# Shaping a minibinder for a bacterial thioesterase domain-containing protein

A loop leucine, followed directly by a strand glycine, marks this site on a bacterial thioesterase domain-containing protein. Valines, arginines and several acidic residues lie around it.

Target sequence: MPEPLAGAREMWAADAASAGLGMRVEDLGEGRAVVSMVVRDDMVNGHDLCHGGLIASLADSAFALACNSHGPVTVAAGFSIDFLEPARLGQVLRAEAREVSLRGRSGVYDVTVRADDPAVGEVIAVFRGRSRSLGRPVGSGDGAG

Starting minibinder, 84 residues: MIKYKVTAVVYNKKKKRSKIVAKYFNLTFEEALEIIKKHVEDGFVTEEEIKESIEQAAKLPQSVLLLVGSDSSARRYVFIKREN

The predicted pose of the binder on its target:
């Protein structure tokens, strides 16, 4: 059965970077995704704080799922991230991506990363990504035949 | 011979902080198995699950995470990493 999310699922299944960081998809819908990651002992500095680049990678994976949830292959055009609280060894981080705008081939997505656990988690980071859909048809180059 | 490092961690949910309760180095497979069994809360994971995690660590460059206990106040992890 075809559905809009099939492309996002195929992308995720092939995403070795996210798998290596232990990321798990917790929710996926059109224009939205929730991805989690536990802060491991090999992700922290000498003060047991998670490296900011890994927090950014988590947000980026959630953003990629959300922007690839509509069918067209979609890539990042840029992003910014602000770190509001440290992430610490043993925390479960959850990145929630939500579509803000989609006009033509360009989208804007917000991602909030929370540390979390059974209480309402503190916001660790806020991320804004800009996306661009690729318009290339399937089978490009078969004109040579 | 493959050698392992095991790091045992308790994450306090209220304080939102971890404590490394032990680090073990230069372990054989069987030594890692016996050490991890001592950190498992009664019945939380089986011996077979522990063995699978150690086997996974032999194949990967990153630490393998195994949750070995969880209650309302804390999560208990072991991290298993191949050293050589």
């Amino acid at each position: 059965m075809p559905e809009p999310l099939a492309g996002a699922r195929e992308m995720w299944a092939a995403d070795a970077a996210s798998a290596g960081l232990g990321m798990r998809v917790e929710d996926l819908g059109e224009g939205r995704a929730v991805v989690s990651m536990v802060v491991r002992d090999d992700m922290v500095n000498g003060h047991d704080l998670c490296h900011g680049g890994l927090i950014a990678s988590l947000a980026d994976s959630a953003f990629a799922l959300a922007c690839n949830s509509h069918g067209p292959v979609t890539v990042a055009a840029g992003f910014s991230i602000d770190f509001l609280e440290p992430a610490r060894l043993g925390q479960v981080l959850r990145a929630e991506a939500r579509e803000v705008s989609l006009r033509g081939r360009s989208g804007v997505y917000d991602v909030t990363v929370r540390a979390d656990d059974p209480a309402v988690g503190e916001v660790i980071a806020v991320f804004r990504g800009r996306s661009r859909s690729l318009g290339r048809p399937v089978g490009s180059g078969d004109g040579a035949g | 011979m493959i050698k392992y490092k095991v790091t045992a961690v308790v994450y306090n949910k209220k304080k939102k902080r971890s404590k490394i309760v032990a680090k073990y180095f230069n372990l054989t497979f069987e030594e890692a198995l016996e050490i991890i069994k001592k950190h498992v809360e009664d019945g939380f994971v089986t011996e077979e699950e522990i063995k699978e995690s150690i086997e996974q660590a032999a194949k990967l460059p990153q630490s393998v995470l195994l949750l070995v206990g969880s209650d309302s106040s804390a999560r208990r992890y072991v991290f298993i990493k191949r050293e050589n």

All structures and outcomes here are computed, with effects judged by comparing predicted interfaces rather than by measurement. Each variant is made from the incumbent, the best design so far, and its replacements carry forward only if it ranks higher. Replaced residues always belong to the binder.

## 1. Positions 11 and 63

Problem: Tyr11 lies against target Gly90 and Gln91, while loop residue Ser63 hydrogen-bonds to target Asp41 and Asp42. What follows from changing tyrosine 11 to asparagine and serine 63 to aspartate?

Solution: The variant ranks far lower and cannot be placed reliably on the target. Losing the ring could be responsible, as could adding negative charge beside two aspartates.

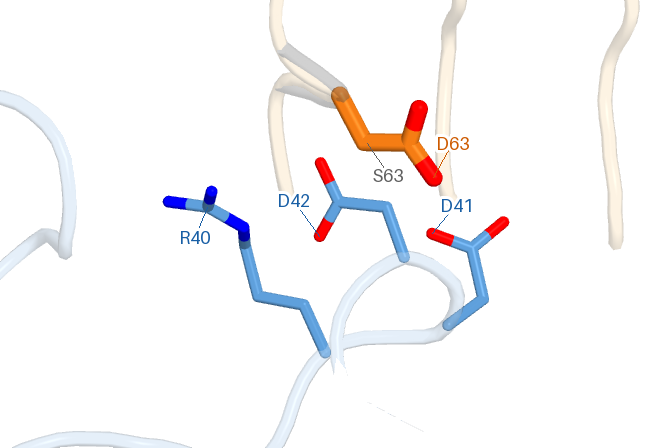
Serine 63 (gray) to aspartate (orange), overlaid on the incumbent's pose beside target Arg40, Asp41 and Asp42 (blue). In every panel, a dashed line is a polar contact in that particular model; a bond that most other predictions lack is treated as absent in the text.

## 2. Positions 17 and 64

Problem: Arg17 sits near the like-charged target Arg88, and Val64 has no consistent partner. How does changing arginine 17 to lysine and valine 64 to threonine fare?

Solution: The rank hardly moves. Neither new residue holds a target contact, and gains elsewhere, including a salt bridge from Lys16 to target Glu122, bring no net advantage.

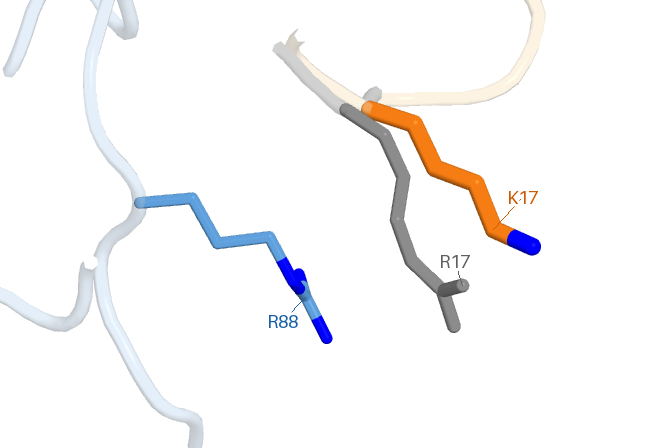
Arginine 17 to lysine, with target Arg88.

## 3. Position 18

Problem: Ser18, on strand 2, touches target Leu89 and hydrogen-bonds to its backbone. What does serine 18 to glycine do?

Solution: It ranks far higher and becomes the incumbent. Gly18 makes a backbone-to-backbone hydrogen bond with Leu89, probably because removing the side chain lets the two main chains meet.

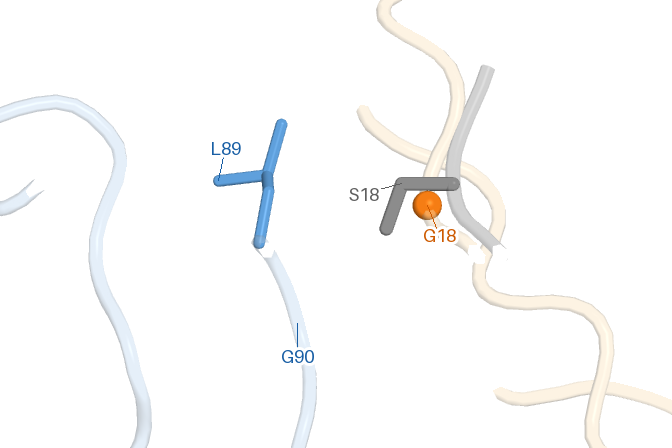
Serine 18 to glycine, with target Leu89 and Gly90.

## 4. Arginine at 77

Problem: Tyr77, on strand 4, covers target Val38 and Gly90 and hydrogen-bonds to the glycine's backbone. How does tyrosine 77 to arginine compare?

Solution: This variant ranks far lower, with an uncertain binding mode. Arginine can donate hydrogen bonds, but its flexible, charged side chain probably suits this uncharged patch poorly.

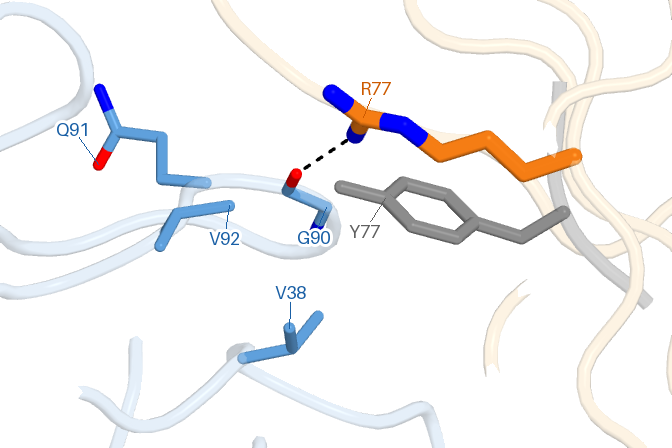
Tyrosine 77 to arginine, with target Val38, Gly90, Gln91 and Val92.

## 5. Threonine at 77

Problem: Tyr77 offers target Val38 and Gly90 a ring and a hydroxyl. What about tyrosine 77 to threonine, which also carries a hydroxyl?

Solution: The rank is again far lower, and no dependable complex emerges. Threonine is probably too short to reproduce either the packing or the hydrogen bond.

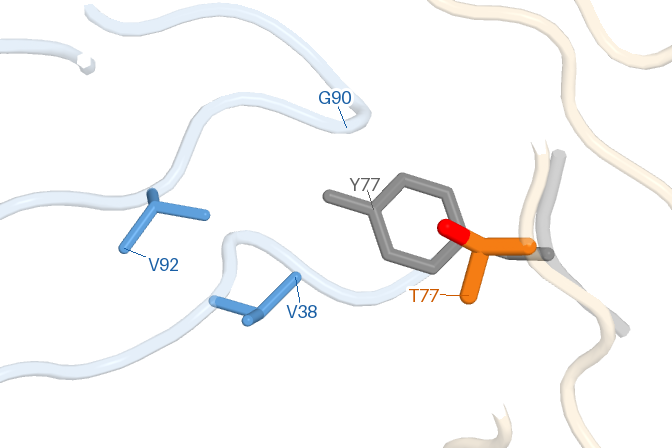
Tyrosine 77 to threonine, with target Val38, Gly90 and Val92.

## 6. Position 11

Problem: Tyr11, on strand 1, now rests on target Gly90, Gln91 and Asp116, hydrogen-bonding to the aspartate. Where does tyrosine 11 to threonine rank?

Solution: Far lower, with the binder's placement in doubt. As with asparagine earlier, a small polar side chain seems unable to span the surface the ring covers.

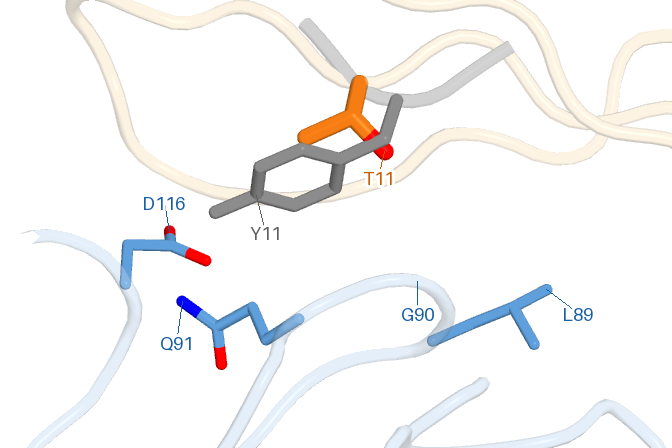
Tyrosine 11 to threonine, with target Leu89, Gly90, Gln91 and Asp116.

## 7. Leucine at 75

Problem: Arg75, on strand 4, forms a salt bridge with target Asp116 and a hydrogen bond to the backbone of target Gly90. What comes of arginine 75 to leucine?

Solution: The design ranks far lower and has no convincing docked position. The likely cause is that leucine's hydrocarbon side chain can supply neither polar interaction.

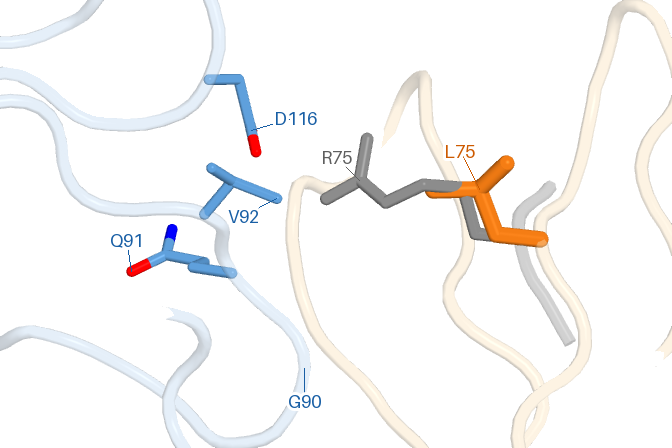
Arginine 75 to leucine, with target Gly90, Gln91, Val92 and Asp116.

## 8. Positions 16 and 65

Problem: Lys16 grazes target Arg88, Gln91 and Glu122, while Leu65 leans on target Val38. What happens with lysine 16 to asparagine and leucine 65 to isoleucine?

Solution: Together they rank lower. Asn16 makes only glancing contacts and Ile65 adds target Arg40. Elsewhere, Phe79 reaches target Leu89, but Ser63 loses its packing against target Asp42. The lost positive charge may matter, though the two effects cannot be separated.

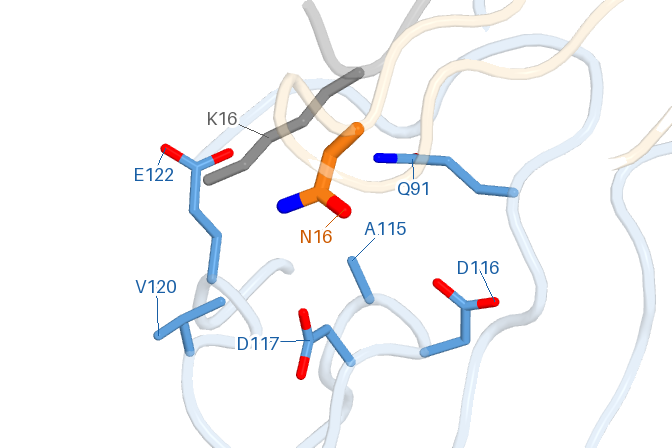
Lysine 16 to asparagine, with target Gln91, Asp116, Asp117 and Glu122.

## 9. Aspartate at 16

Problem: Lys16, on strand 2, has only light contact with target Arg88, Gln91 and Glu122. What is the effect of lysine 16 to aspartate?

Solution: The variant lands far lower. Asp16 hydrogen-bonds to target Gln91 but lies close to target Asp116, so repulsion plausibly outweighs the new bond.

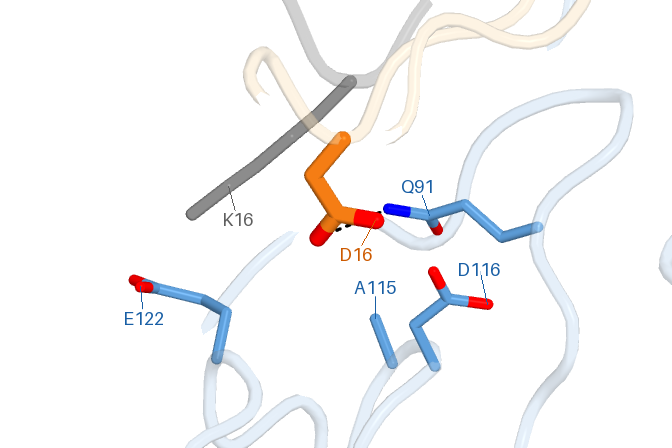
Lysine 16 to aspartate, with target Gln91, Ala115, Asp116 and Glu122.

## 10. Tyrosine at 75

Problem: Arg75 links target Asp116 and the Gly90 backbone. How does arginine 75 to tyrosine, another large hydrogen-bond donor, perform?

Solution: It ranks far lower, without a trustworthy pose. Taken with the leucine result, this suggests that the position needs arginine's charge or its particular bonding geometry.

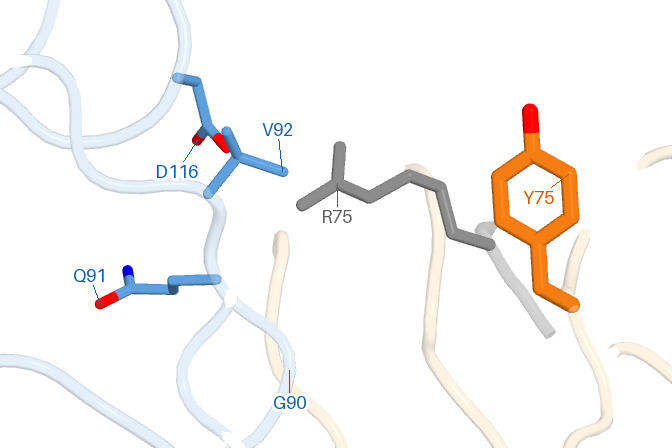
Arginine 75 to tyrosine, with target Gly90, Gln91, Val92 and Asp116.

## 11. Tyrosine at 16

Problem: Lys16 merely brushes target Arg88, Gln91 and Glu122. What if more surface is offered by changing lysine 16 to tyrosine?

Solution: A far lower rank results, even though Tyr16 lies against target Asp116 and its backbone hydrogen-bonds to Gln91. Asparagine, aspartate and tyrosine all remove a positive charge near acidic target residues, so lysine may contribute through longer-range attraction.

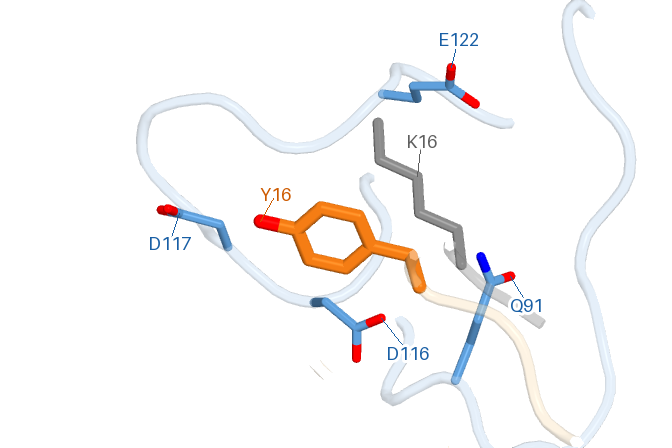
Lysine 16 to tyrosine, with target Gln91, Asp116, Asp117 and Glu122.

## 12. Position 65

Problem: Leu65, on strand 3, makes a hydrophobic contact with target Val38. Where does leucine 65 to threonine leave the design?

Solution: It ranks higher and takes over as incumbent. Thr65 keeps the Val38 contact, and the binder's Phe79 now reaches that valine too. The smaller side chain may leave room for the ring.

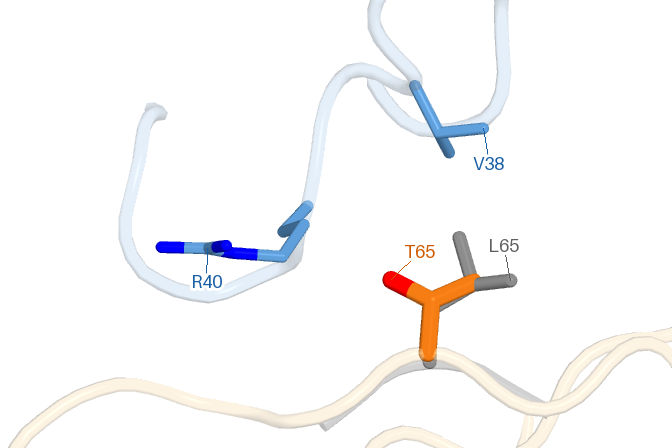
Leucine 65 to threonine, with target Val38 and Arg40.

## 13. Positions 62 and 79

Problem: Loop residue Gln62 touches target Gly20 and Arg40, hydrogen-bonding to the glycine's backbone. Phe79 covers target Val38, Arg40 and Asp41. How do glutamine 62 to histidine and phenylalanine 79 to lysine fare together?

Solution: They rank far lower, leaving the complex poorly defined. Trading a ring for a positive charge beside Arg40 is a plausible cause, but the histidine may also contribute.

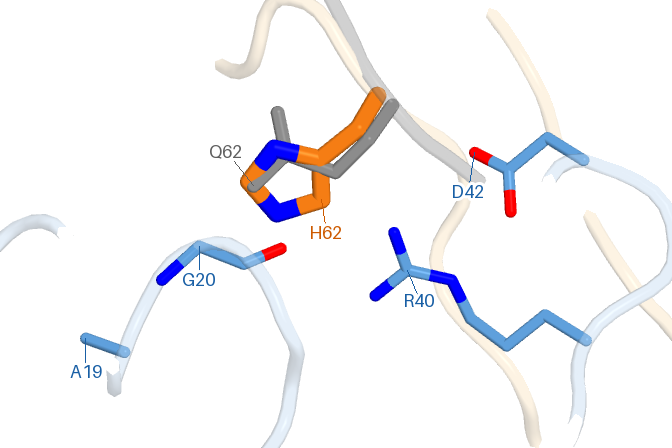
Glutamine 62 to histidine, overlaid on the incumbent's pose with target Ala19, Gly20, Arg40 and Asp42.

## 14. Positions 20 and 62

Problem: Ile20, on strand 2, rests on target Leu89, and Gln62 contacts target Gly20 and Arg40. What results from isoleucine 20 to arginine with glutamine 62 to glycine?

Solution: The pair ranks higher, and both enter the incumbent. Arg20 retains the Leu89 contact and adds a salt bridge with target Asp48. Gly62 only skims target Arg40 and Asp42, and Thr7 loses packing against target Asp41. The salt bridge or a more flexible loop could explain the gain.

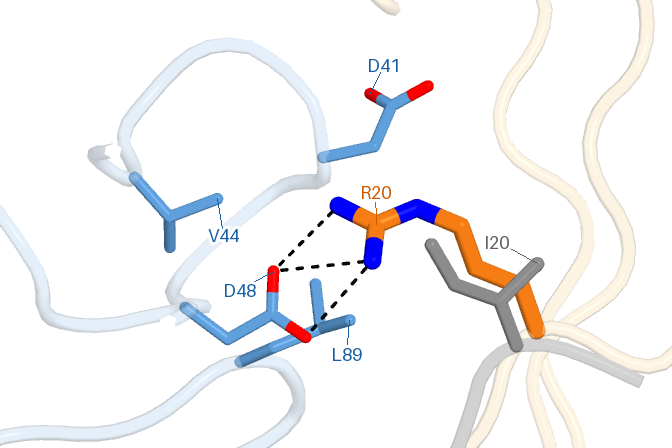
Isoleucine 20 to arginine, with target Asp41, Val44, Asp48 and Leu89.

## 15. Position 79

Problem: Phe79, on strand 4, spans target Val38, Arg40 and Asp41. What does phenylalanine 79 to asparagine do on this partly polar surface?

Solution: It sends the rank far lower. Asn79 scarcely reaches Arg40 and Asp41, and the binder's Ser63 shifts its hydrogen bonding from Asp41 to target Arg40 and Asp42. The ring's broad nonpolar face appears to be needed.

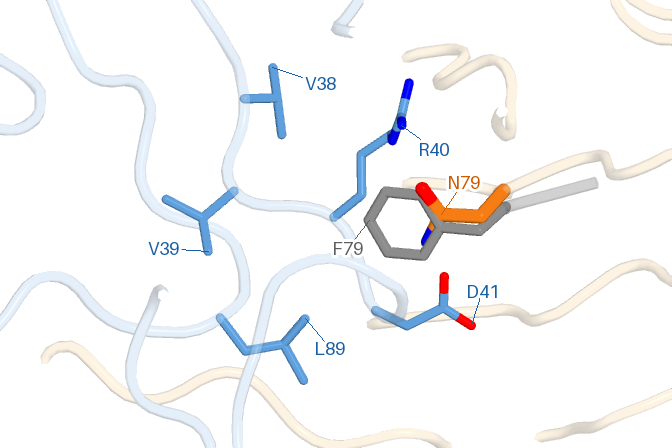
Phenylalanine 79 to asparagine, with target Val38, Arg40, Asp41 and Leu89.

## 16. Position 17

Problem: Arg17 still lies near target Arg88. How does removing its charge, through arginine 17 to phenylalanine, affect the rank?

Solution: The variant is roughly level with the incumbent. Phe17 lightly touches target Leu89, and the like-charge pairing apparently costs little.

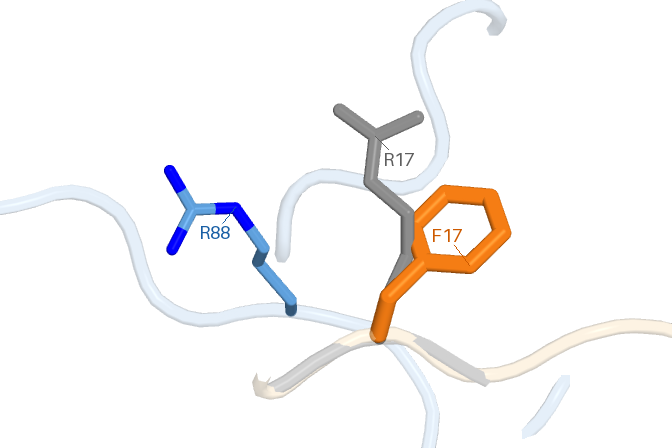
Arginine 17 to phenylalanine, with target Arg88.

## 17. Positions 40 and 56

Problem: The binder's Val40, in a loop, and Gln56, in helix 2, have no lasting target contacts. What follows from valine 40 to asparagine and glutamine 56 to lysine?

Solution: The rank is essentially unchanged, presumably because the new residues also stay out of the interface.

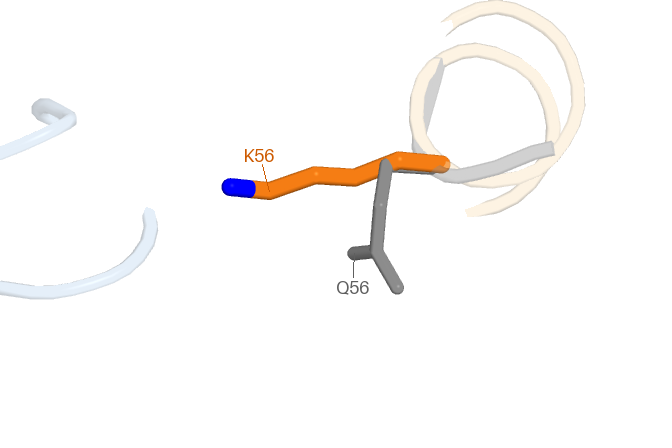
Glutamine 56 to lysine, with no target residue near enough to draw.

## 18. Tyrosine at 20

Problem: Arg20 pairs with target Asp48 and lies along target Leu89. How does arginine 20 to tyrosine compare?

Solution: The two rank about equally. Tyr20 hydrogen-bonds to Asp48 and keeps the Leu89 contact, while Thr7 regains packing against target Asp41. A neutral donor seems able to stand in for the charge.

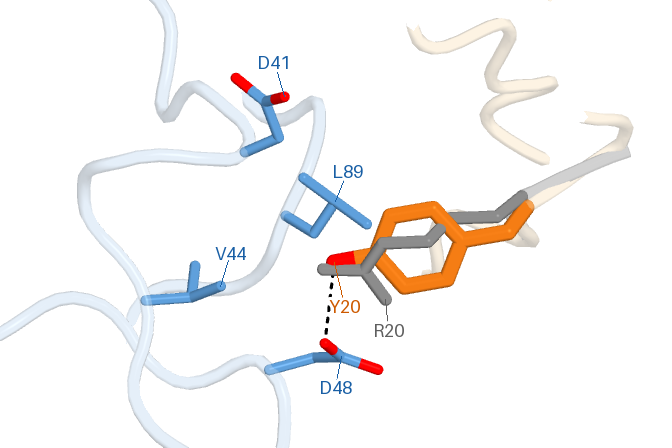
Arginine 20 to tyrosine, with target Asp41, Val44, Asp48 and Leu89.

## 19. Lysine at 20

Problem: With Arg20 still engaging target Asp48 and Leu89, what does arginine 20 to lysine do?

Solution: It makes little difference, so the incumbent stays. Lys20 preserves both contacts, probably because it too carries a positive tip on a long nonpolar stem.

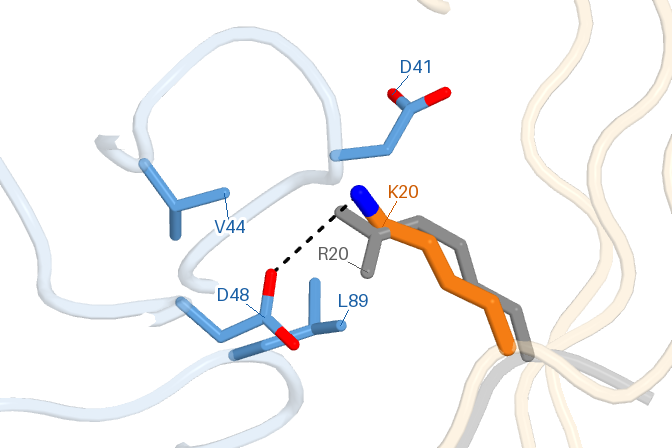
Arginine 20 to lysine, with target Asp41, Val44, Asp48 and Leu89.

## What this target wants

The best design ranks far higher than the start and has a confidently predicted interface. It carries serine 18 to glycine, isoleucine 20 to arginine, glutamine 62 to glycine and leucine 65 to threonine.

Final sequence: MIKYKVTAVVYNKKKKRGKRVAKYFNLTFEEALEIIKKHVEDGFVTEEEIKESIEQAAKLPGSVTLLVGSDSSARRYVFIKREN

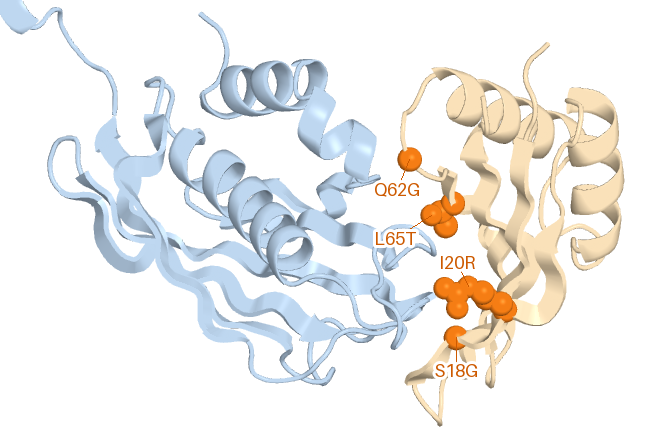
The final complex, with the target pale blue, the binder pale orange and side chains that differ from the start as orange spheres.

The predictions favor a binder that surrounds target Gly90 with Tyr11, Arg75 and Tyr77, the first two also engaging target Asp116. They favor Phe79 across target Val38, Arg40 and Asp41, with a compact Thr65 sharing the valine.

Along strand 2, they favor glycine at 18 for backbone pairing with target Leu89, and lysine at 16 near the target's acidic residues. Position 20 accepts arginine, lysine or tyrosine, each able to lie against Leu89 while reaching target Asp48. Binder positions 17, 40, 56 and 64 tolerate the replacements tried.

The predictions argue against exchanging the interface rings for small or charged side chains, giving up Arg75, or removing the positive charge at 16, even when the replacement makes new contacts.